# Reading an antibody interface on a Peptidase A2 domain, one edit at a time

The surface this antibody covers is built mostly from strands and loops, and it is rich in positive charge: several lysines and arginines line it, with exposed loop backbone, a tyrosine, a histidine and a tryptophan among them. It belongs to a Peptidase A2 domain-containing protein from the nematode *Panagrolaimus*. The structures here, like the changes in binding, are computed by a model that scores predicted interfaces, not measured in a laboratory.

Target: MPLCRKILSFDQENVPKIMISPKINGKVFEFILDTGAFATMANKEVWEAIGKPYLHPSNRAVGGIGGHVLPLGRCRVSVEIHGKTSREWLYIIENGMMLFGRNWIDSLTIKIEH

Starting antibody, heavy chain then light chain: VH: QVQLQQSGPDVVRPGVSVKISCKGSGYPSTLPWAHWVKQSHAKSLEWIGVINTNDDNPKYNQKFKGKAAITVDKSSSTAYLELARLTSEDSAIYYCASGNDLFLFEYWGQGTSVTVSS VL: DIVLTQSPATLSVTPGDSVSLSCRASQTVDDFLHWYQQKSHESPRLLIKYAKVLQSGIPSRFSGSGSGTDFTLSINSVETEDFGMYFCQQDEKWPATFGAGTKLELK

Structure prediction before any mutation:
Amino acid sequence: MPLCRKILSFDQENVPKIMISPKINGKVFEFILDTGAFATMANKEVWEAIGKPYLHPSNRAVGGIGGHVLPLGRCRVSVEIHGKTSREWLYIIENGMMLFGRNWIDSLTIKIEH
Amino acid sequence: QVQLQQSGPDVVRPGVSVKISCKGSGYPSTLPWAHWVKQSHAKSLEWIGVINTNDDNPKYNQKFKGKAAITVDKSSSTAYLELARLTSEDSAIYYCASGNDLFLFEYWGQGTSVTVSS
Amino acid sequence: DIVLTQSPATLSVTPGDSVSLSCRASQTVDDFLHWYQQKSHESPRLLIKYAKVLQSGIPSRFSGSGSGTDFTLSINSVETEDFGMYFCQQDEKWPATFGAGTKLELK
């Protein structure tokens, strides 16, 4: 059972946000760590910036804090964070927040400390 | 139209190194992935490694670690493969390949023949 | 490494025949399996991506099927320009690997 140890980044807003910055297909992006999200998701601008990889069909709504949307698709990406590298599914949404979800938390062994 | 133009054939002696180039042209001139693939005489293709144009950290097939070095010159959209300490087993056609996806080889260079002759 | 086994090694046909080429993976690759054509003295050309998606510009007589470990490339009514080598390639696991190829030749 993977237990995630946390890398903490704090926003100055009312509710603390945990920020995490994976390198995806060679470029670093900032995500909100969201244990309430099944899937890690990014917007269309990120998809374009990483080279417009093929979007596999997805008929599953994705989301977390703020609700769920039907993604444009999902793509297979190379992810590097804290010296760990893996191939992961990234869900692409038209608009919305950049959420680092449980699929990557578990596979990349991200540790969260309270 | 994406096109990959490779440097010409090389005939070299054992023990030296060779450096092969692959220039991306057409649209866009910058490709996200630059792969190298070896094809030895009538044999299956072998993936050597990859470099991303946004990342100076090449990744290699373990079989080619210590043999191959992959670099990129972003300003000229040119990728390079250097092969060290050549032996007759290194004689092959070397292709560069690219695409929008990692490991989906949508575009191929014309190939560069390397012959190691004693 | 994932081993891809292609069969048959050689397939001799007459134009107009319909044929199937097999690719079997030593472990599951889901649908991350691609097909390439290589004619004599040419570079490989992508035909089918992700097991069954036809690449842009490839004739519709080519099709792909399968998932997991067993994959098939089908050519409906072979034409003379189709002779050459056909390779499968997996993209699920590091490192990417290729099959040894099937040679499609005139009977």

The prefixes H: and L: mark the antibody's heavy and light chains, numbered sequentially; residues without a prefix are called target residues. In the starting model, H:Trp33 packs against target Asn25, while the side chain of H:Asn52 hydrogen-bonds to that residue's backbone. H:Asp55 forms a salt bridge with target Lys23. Heavy-chain CDR3 lies along target Gly51, Pro53, Tyr54 and Arg87, and the light chain reaches target Tyr54, His56, Arg76, Arg87 and Trp89.

Each round tests an edit on the working design, which changes only when an edit is carried forward.

## L:Tyr50Lys

L:Tyr50 sits in CDR-L2. What happens to predicted binding if it becomes lysine?

Result: a large predicted loss, so the starting antibody remains the working design. L:Tyr50 packs on target Tyr54 and His56; with lysine, the model finds no reliable placement for the antibody. Lysine has no aromatic ring, which probably matters beside two ringed target residues.

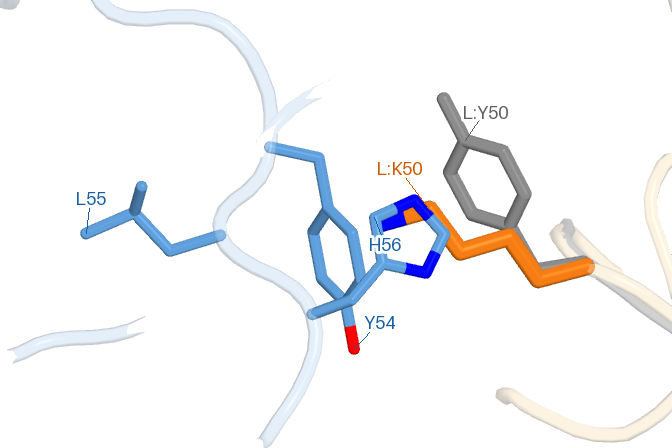
L:Tyr50Lys laid onto the earlier design's pose, with the old side chain gray, the new one orange, and target Tyr54, Leu55 and His56 blue. In every panel, a dashed line is a polar contact in that particular model; a bond that most other predictions lack is treated as absent in the text.

## H:Asp55Pro

H:Asp55 belongs to CDR-H2. How does the antibody fare with proline there?

Result: the edit is predicted to weaken binding greatly, and it is not kept. The aspartate's salt bridge with target Lys23 has no counterpart in the variant, whose modelled pose is too uncertain to read. Proline carries no charge, so a likely cause is the lost attraction to the lysine.

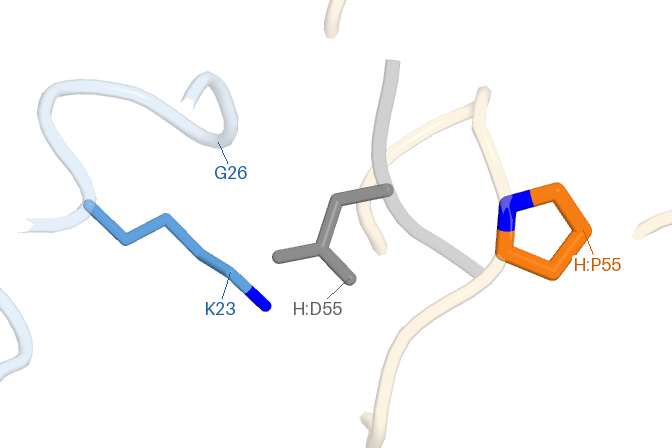
Close-up of H:Asp55Pro with target Lys23 and Gly26.

## H:Asn100Leu

In CDR-H3, H:Asn100 uses its side chain to hydrogen-bond to the backbone of target Gly51. Can leucine stand in for it?

Result: predicted affinity decreases sharply, and the working design stays as it is. The hydrogen bond is gone, and no dependable set of contacts replaces it. Leucine is similar in size but nonpolar, which suggests that this spot favors a polar side chain.

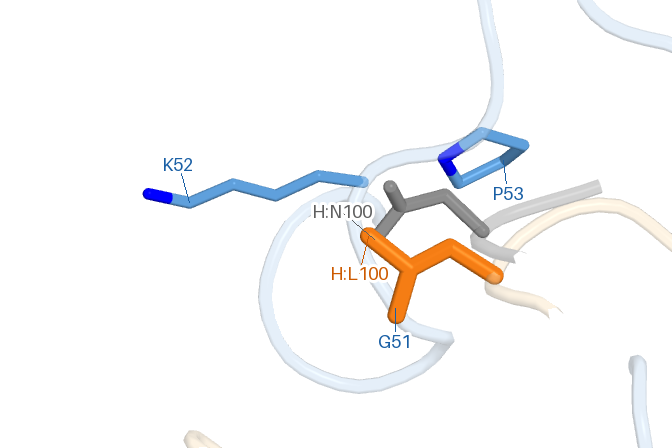
Close-up of H:Asn100Leu with target Gly51, Lys52 and Pro53.

## H:Asp55Glu

Back at H:Asp55, glutamate keeps the negative charge but adds length. Is charge enough to preserve the modelled interaction?

Result: the modelled interaction gets much weaker, and the edit is dropped. Aspartate's salt bridge with target Lys23 is not recovered, as the model cannot place the glutamate variant with confidence. Since the charge is unchanged, the longer side chain is the probable problem.

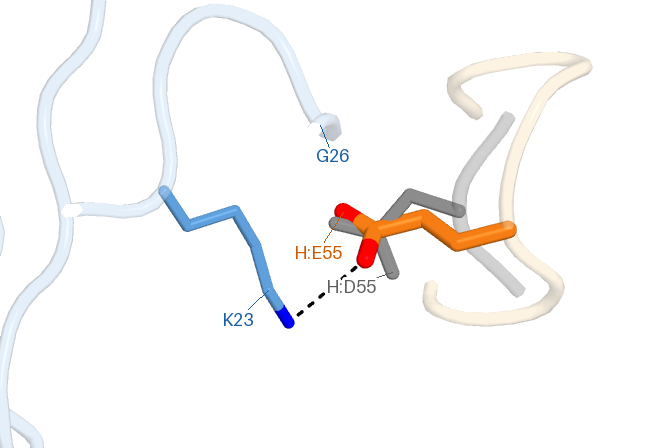
Close-up of H:Asp55Glu with target Lys23 and Gly26.

## H:Leu102Met

H:Leu102 lies in CDR-H3. Does methionine, another nonpolar side chain, change the prediction?

Result: a plain predicted gain, and H:Leu102Met enters the working design. Leucine packs on target Arg87, whereas methionine makes only slight contact with target Ser78. Elsewhere, the side chain of H:Asn54 gains a hydrogen bond to the backbone of target Asn25. That new bond may contribute to the gain, since methionine's own contacts do not explain it.

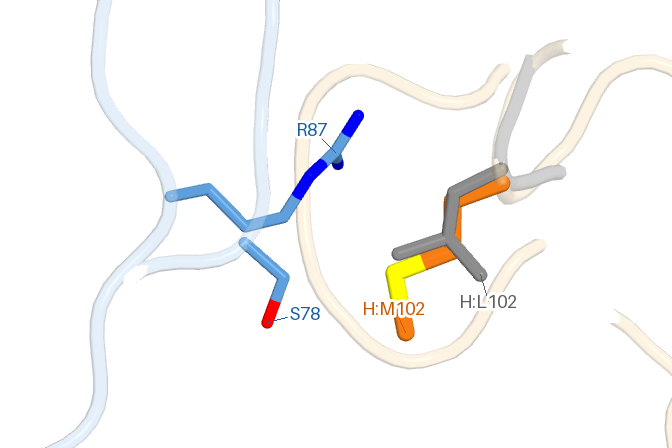
Close-up of H:Leu102Met with target Ser78 and Arg87.

## H:Thr30Glu

H:Thr30, in CDR-H1, has no steady contact with the target. What does a negative charge do here?

Result: predicted binding is about unchanged, and the edit is not carried forward. The glutamate only grazes target Gly51. The salt bridge between L:Glu92 and target Arg76 disappears from this model, yet the overall prediction hardly moves. The new charge seems to find no useful partner.

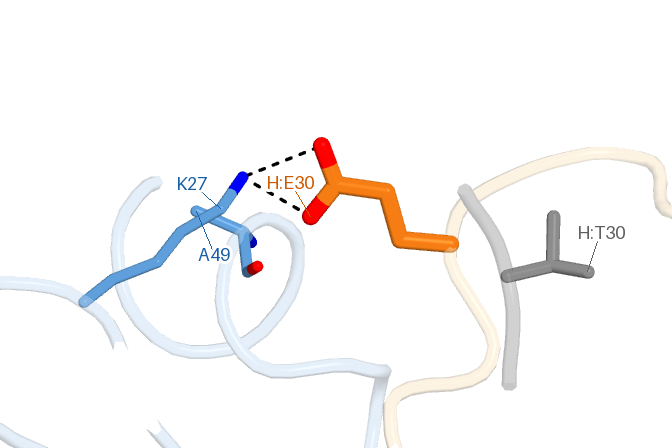
Close-up of H:Thr30Glu with target Lys27 and Ala49.

## H:Asn52Leu

H:Asn52 is in CDR-H2, beside target Asn25 and Gly26. How much does its polarity matter when leucine replaces it?

Result: the edit is predicted to weaken binding by a large margin, leaving the working design unchanged. In the current model the asparagine touches those two residues only lightly; in the starting model it hydrogen-bonds to the backbone of target Asn25. With leucine, the predicted complex loses its reliable arrangement. Leucine's side chain cannot form such a hydrogen bond, a plausible reason for the loss.

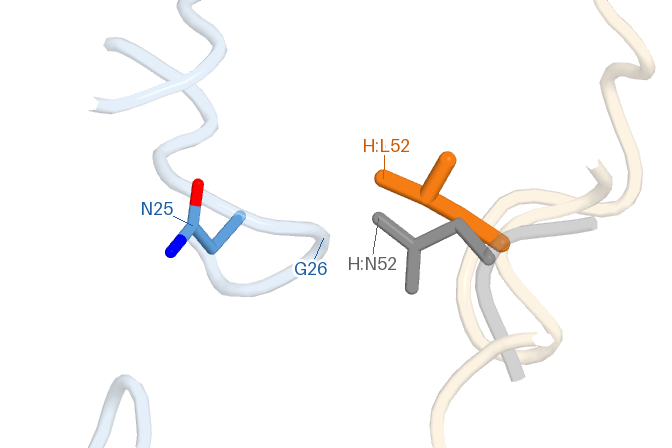
Close-up of H:Asn52Leu with target Asn25 and Gly26.

## H:Asn54Leu/H:Phe103Tyr

This round changes two positions together: H:Asn54 in CDR-H2 becomes leucine, and H:Phe103 in CDR-H3 becomes tyrosine. Where does the pair leave predicted binding?

Result: a plain predicted loss, and neither edit is kept. H:Asn54 hydrogen-bonds to the backbone of target Asn25 and packs on target Gly26 and Lys27; leucine keeps only the Lys27 packing. Tyrosine still packs on target Arg87, as phenylalanine does. The salt bridge from L:Glu92 to target Arg76 is also missing. The lost hydrogen bond fits the result, but the two edits are never separated, so the blame cannot be assigned.

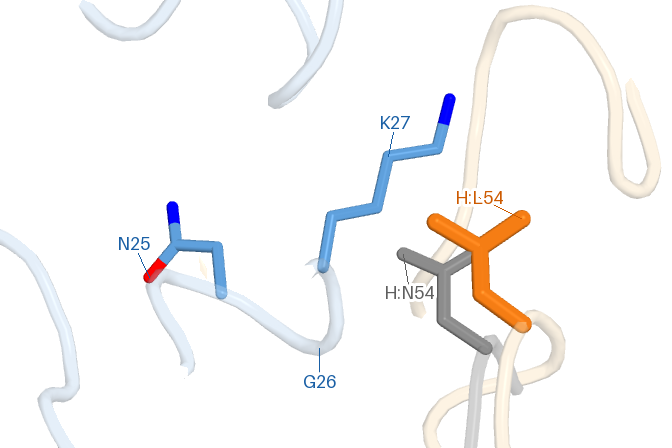
Close-up of H:Asn54Leu with target Asn25, Gly26 and Lys27.

## H:Asp101Tyr

H:Asp101, in CDR-H3, packs on target Pro53, and its side chain hydrogen-bonds to the backbone of target Tyr54. Would a tyrosine serve as well?

Result: predicted affinity falls heavily, and the aspartate stays. None of its contacts can be confirmed in the variant, for which the model gives no trustworthy pose. Tyrosine is far bulkier than aspartate, so crowding is a reasonable inference.

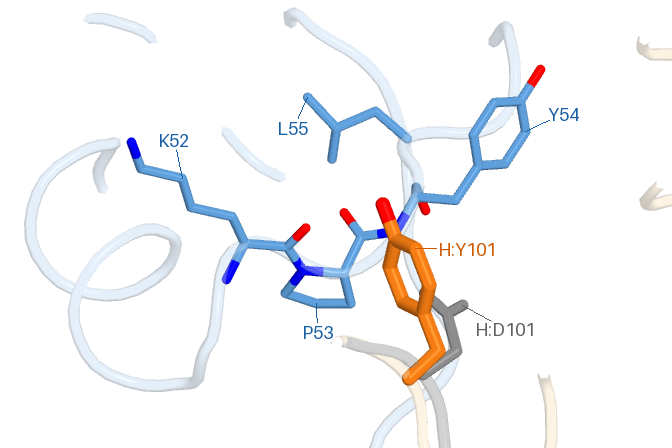
H:Asp101Tyr laid onto the earlier design's pose, with target Lys52, Pro53, Tyr54 and Leu55.

## L:Asp91Trp

L:Asp91, in CDR-L3, meets target Arg87 twice, through a side-chain salt bridge and a hydrogen bond from its own backbone. What follows from a change to tryptophan?

Result: the modelled interaction becomes far weaker, and the edit is rejected. Neither link to target Arg87 can be relied on once the predicted arrangement turns uncertain. Tryptophan is large and uncharged, so it cannot supply the salt bridge, which probably accounts for at least part of the loss.

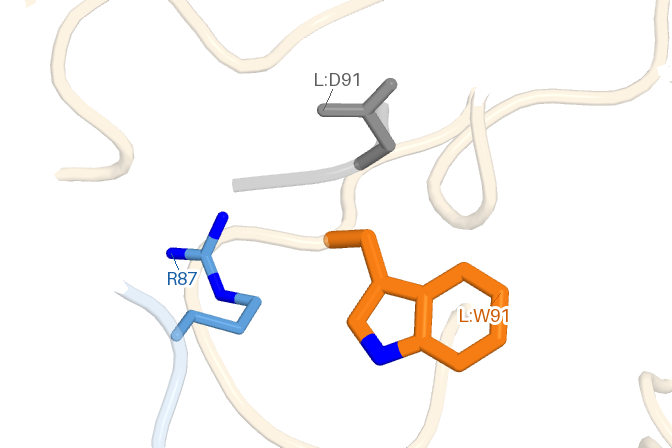
Close-up of L:Asp91Trp with target Arg87.

## H:Pro28Ala/L:Asp31Glu

Two edits arrive together: H:Pro28 in CDR-H1 becomes alanine, and L:Asp31 in CDR-L1 becomes glutamate. Does the pair alter the prediction?

Result: the pair is predicted to strengthen binding plainly, and both edits join the working design. H:Pro28 has no steady target contact, and neither does its alanine replacement. L:Asp31 brushes target His56, a touch that glutamate does not keep. Elsewhere, H:Pro32 now packs on target Gly51 and H:Asp101 on target Tyr54. These gains may help, but the contacts do not show how the edits bring them about, or which edit matters.

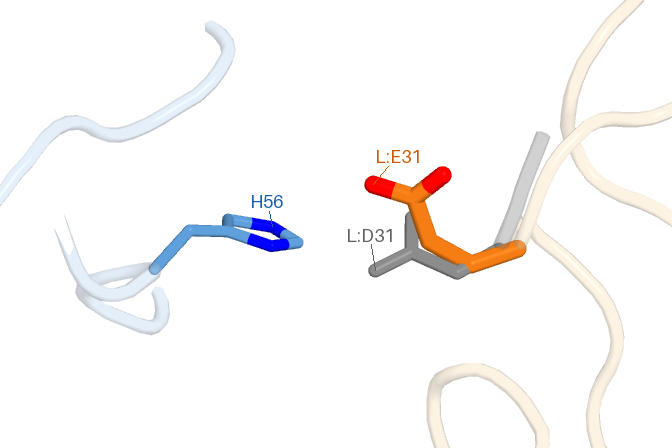
Close-up of L:Asp31Glu with target His56.

## H:Asn52Gln

Glutamine has the same amide group as asparagine on a longer side chain. Can it do the work of H:Asn52?

Result: a large predicted loss, so asparagine remains. In the working design, its side chain hydrogen-bonds to the backbone of target Asn25; the glutamine variant yields no dependable pose. With the chemistry so alike, the extra length is the likely difficulty. Together with the leucine result, this suggests that the position needs both polarity and the right size.

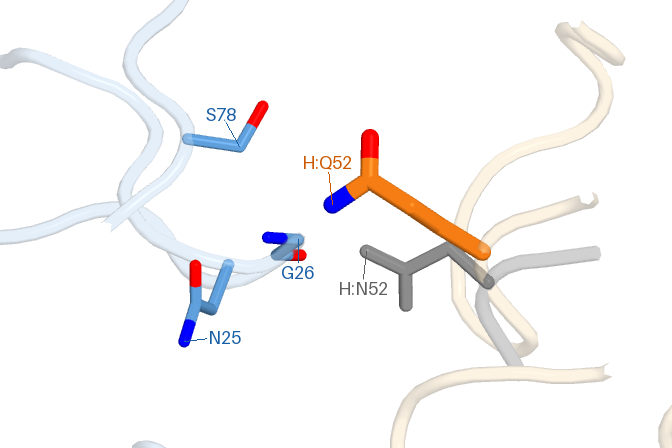
Close-up of H:Asn52Gln with target Asn25, Gly26 and Ser78.

## L:Glu92Leu

L:Glu92, in CDR-L3, forms a salt bridge with target Arg76. What is the predicted cost or benefit of replacing it with leucine?

Result: predicted affinity increases plainly, and L:Glu92Leu is carried forward. The salt bridge gives way to faint contact with target Arg76 and Arg87. Evidently the model does not depend on that charge pair, but the contacts do not explain why leucine does better.

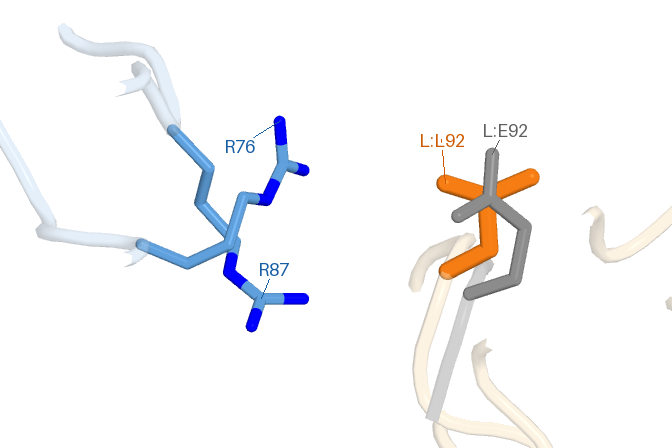
Close-up of L:Glu92Leu with target Arg76 and Arg87.

## L:Trp94Glu

Also in CDR-L3, L:Trp94 lightly touches target Arg87. What if this large aromatic becomes glutamate?

Result: the modelled interaction gets plainly stronger, and the edit enters the working design. The contact itself looks much the same, a light touch on target Arg87 before and after. A negative charge near a positive arginine should be favorable, which may explain the gain even without a salt bridge in the model.

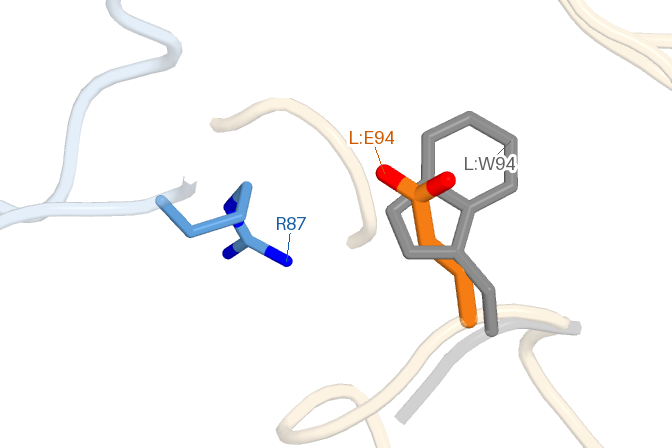
Close-up of L:Trp94Glu with target Arg87.

## H:Asn100Arg

H:Asn100 returns, now hydrogen-bonding through its side chain to the backbone of target Gly51 and Lys52 while packing on Lys52. Can arginine take its place?

Result: there is little predicted change, and asparagine is retained. Arginine still packs on target Lys52 but loses both hydrogen bonds. The packing of H:Pro32 on target Gly51 and of H:Asp101 on target Tyr54 also goes. Arginine, unlike leucine, is polar, which may be why it is tolerated here, though the contacts alone would suggest a loss.

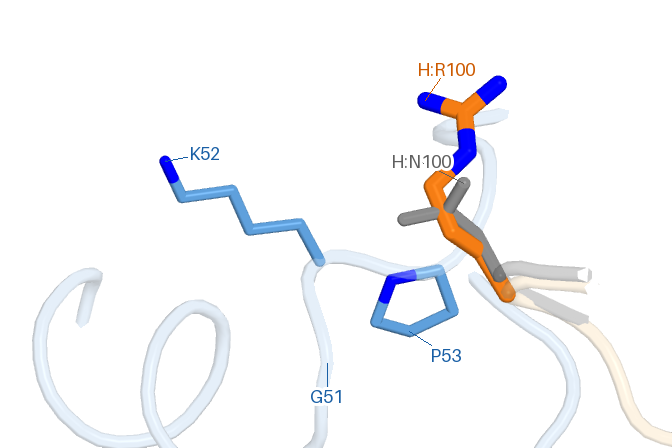
Close-up of H:Asn100Arg with target Gly51, Lys52 and Pro53.

## H:Thr30Glu, on the updated working design

The antibody has changed since glutamate was tried at H:Thr30. Does the new background alter the answer?

Result: predicted binding again stays about level, and threonine is kept. Neither side chain makes a steady contact with the target, so the edit has little to gain or lose.

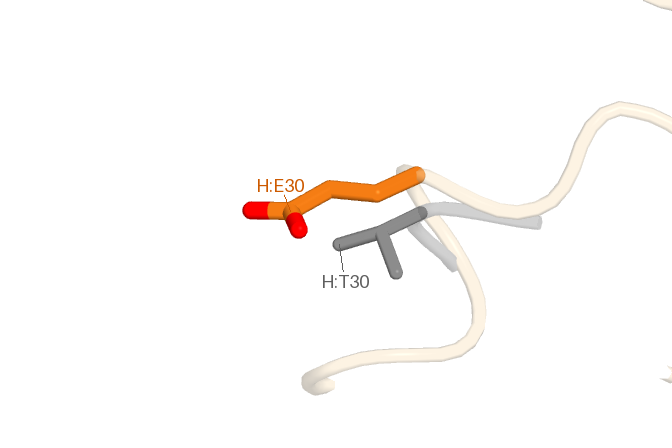
Close-up of H:Thr30Glu, with no target residue close enough to be drawn.

## H:Phe103Ile/L:Phe32Lys

Two phenylalanines change at once: H:Phe103 in CDR-H3 becomes isoleucine, and L:Phe32 in CDR-L1 becomes lysine. How does the interface respond?

Result: the pair is predicted to weaken binding severely, and neither edit is kept. H:Phe103 packs on target Arg87, and L:Phe32 on target Arg76 and Trp89; with both replaced, the model cannot settle the complex. Lysine also brings positive charge near target Arg76, a probable source of repulsion. Still, the share due to each edit is unknown.

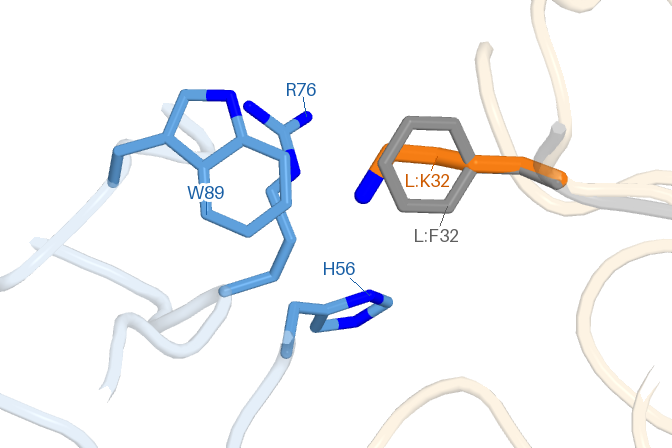
L:Phe32Lys laid onto the earlier design's pose, with target His56, Arg76 and Trp89.

## The resulting antibody

The best design overall carries H:Pro28Ala, H:Leu102Met, L:Asp31Glu, L:Glu92Leu and L:Trp94Glu. Its predicted gain over the starting antibody is large, and its modelled interface is confident.

Final antibody, heavy chain then light chain: VH: QVQLQQSGPDVVRPGVSVKISCKGSGYASTLPWAHWVKQSHAKSLEWIGVINTNDDNPKYNQKFKGKAAITVDKSSSTAYLELARLTSEDSAIYYCASGNDMFLFEYWGQGTSVTVSS VL: DIVLTQSPATLSVTPGDSVSLSCRASQTVDEFLHWYQQKSHESPRLLIKYAKVLQSGIPSRFSGSGSGTDFTLSINSVETEDFGMYFCQQDLKEPATFGAGTKLELK

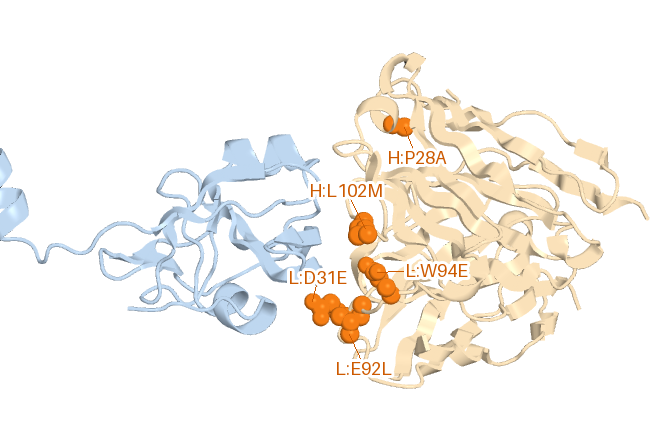
The whole final complex, with the target pale blue, the binder pale orange, and the side chains that differ from the start shown as orange spheres.

## What this target wants from a binder

The predictions favor keeping a compact negative charge at H:Asp55, facing target Lys23: proline and the longer glutamate both fare far worse. H:Asn52 calls for a short, polar side chain near the backbone of target Asn25. H:Asn54 also bonds there, though its replacement was tested only alongside another edit.

Around target Gly51 to Tyr54, H:Asn100 favors polarity, with arginine tolerated and leucine not, while H:Asp101 is best left as aspartate rather than a bulky tyrosine. On the light chain, L:Asp91 suits target Arg87, and L:Tyr50 offers an aromatic surface to target Tyr54 and His56. H:Phe103 and L:Phe32 look worth keeping as aromatics, but their joint loss does not show which matters more.

The edges are more forgiving. Leucine at L:92 and glutamate at L:94 are each predicted to help, as is methionine at H:102, although contacts explain these gains only partly. The joint gain from H:Pro28Ala and L:Asp31Glu cannot be divided, and glutamate at H:30 adds nothing.

The pattern to avoid is replacing a central polar or charged residue with a greasy, bulky or merely longer one. A visible salt bridge is not automatically essential, either: the one from L:Glu92 gives way to leucine with a predicted gain.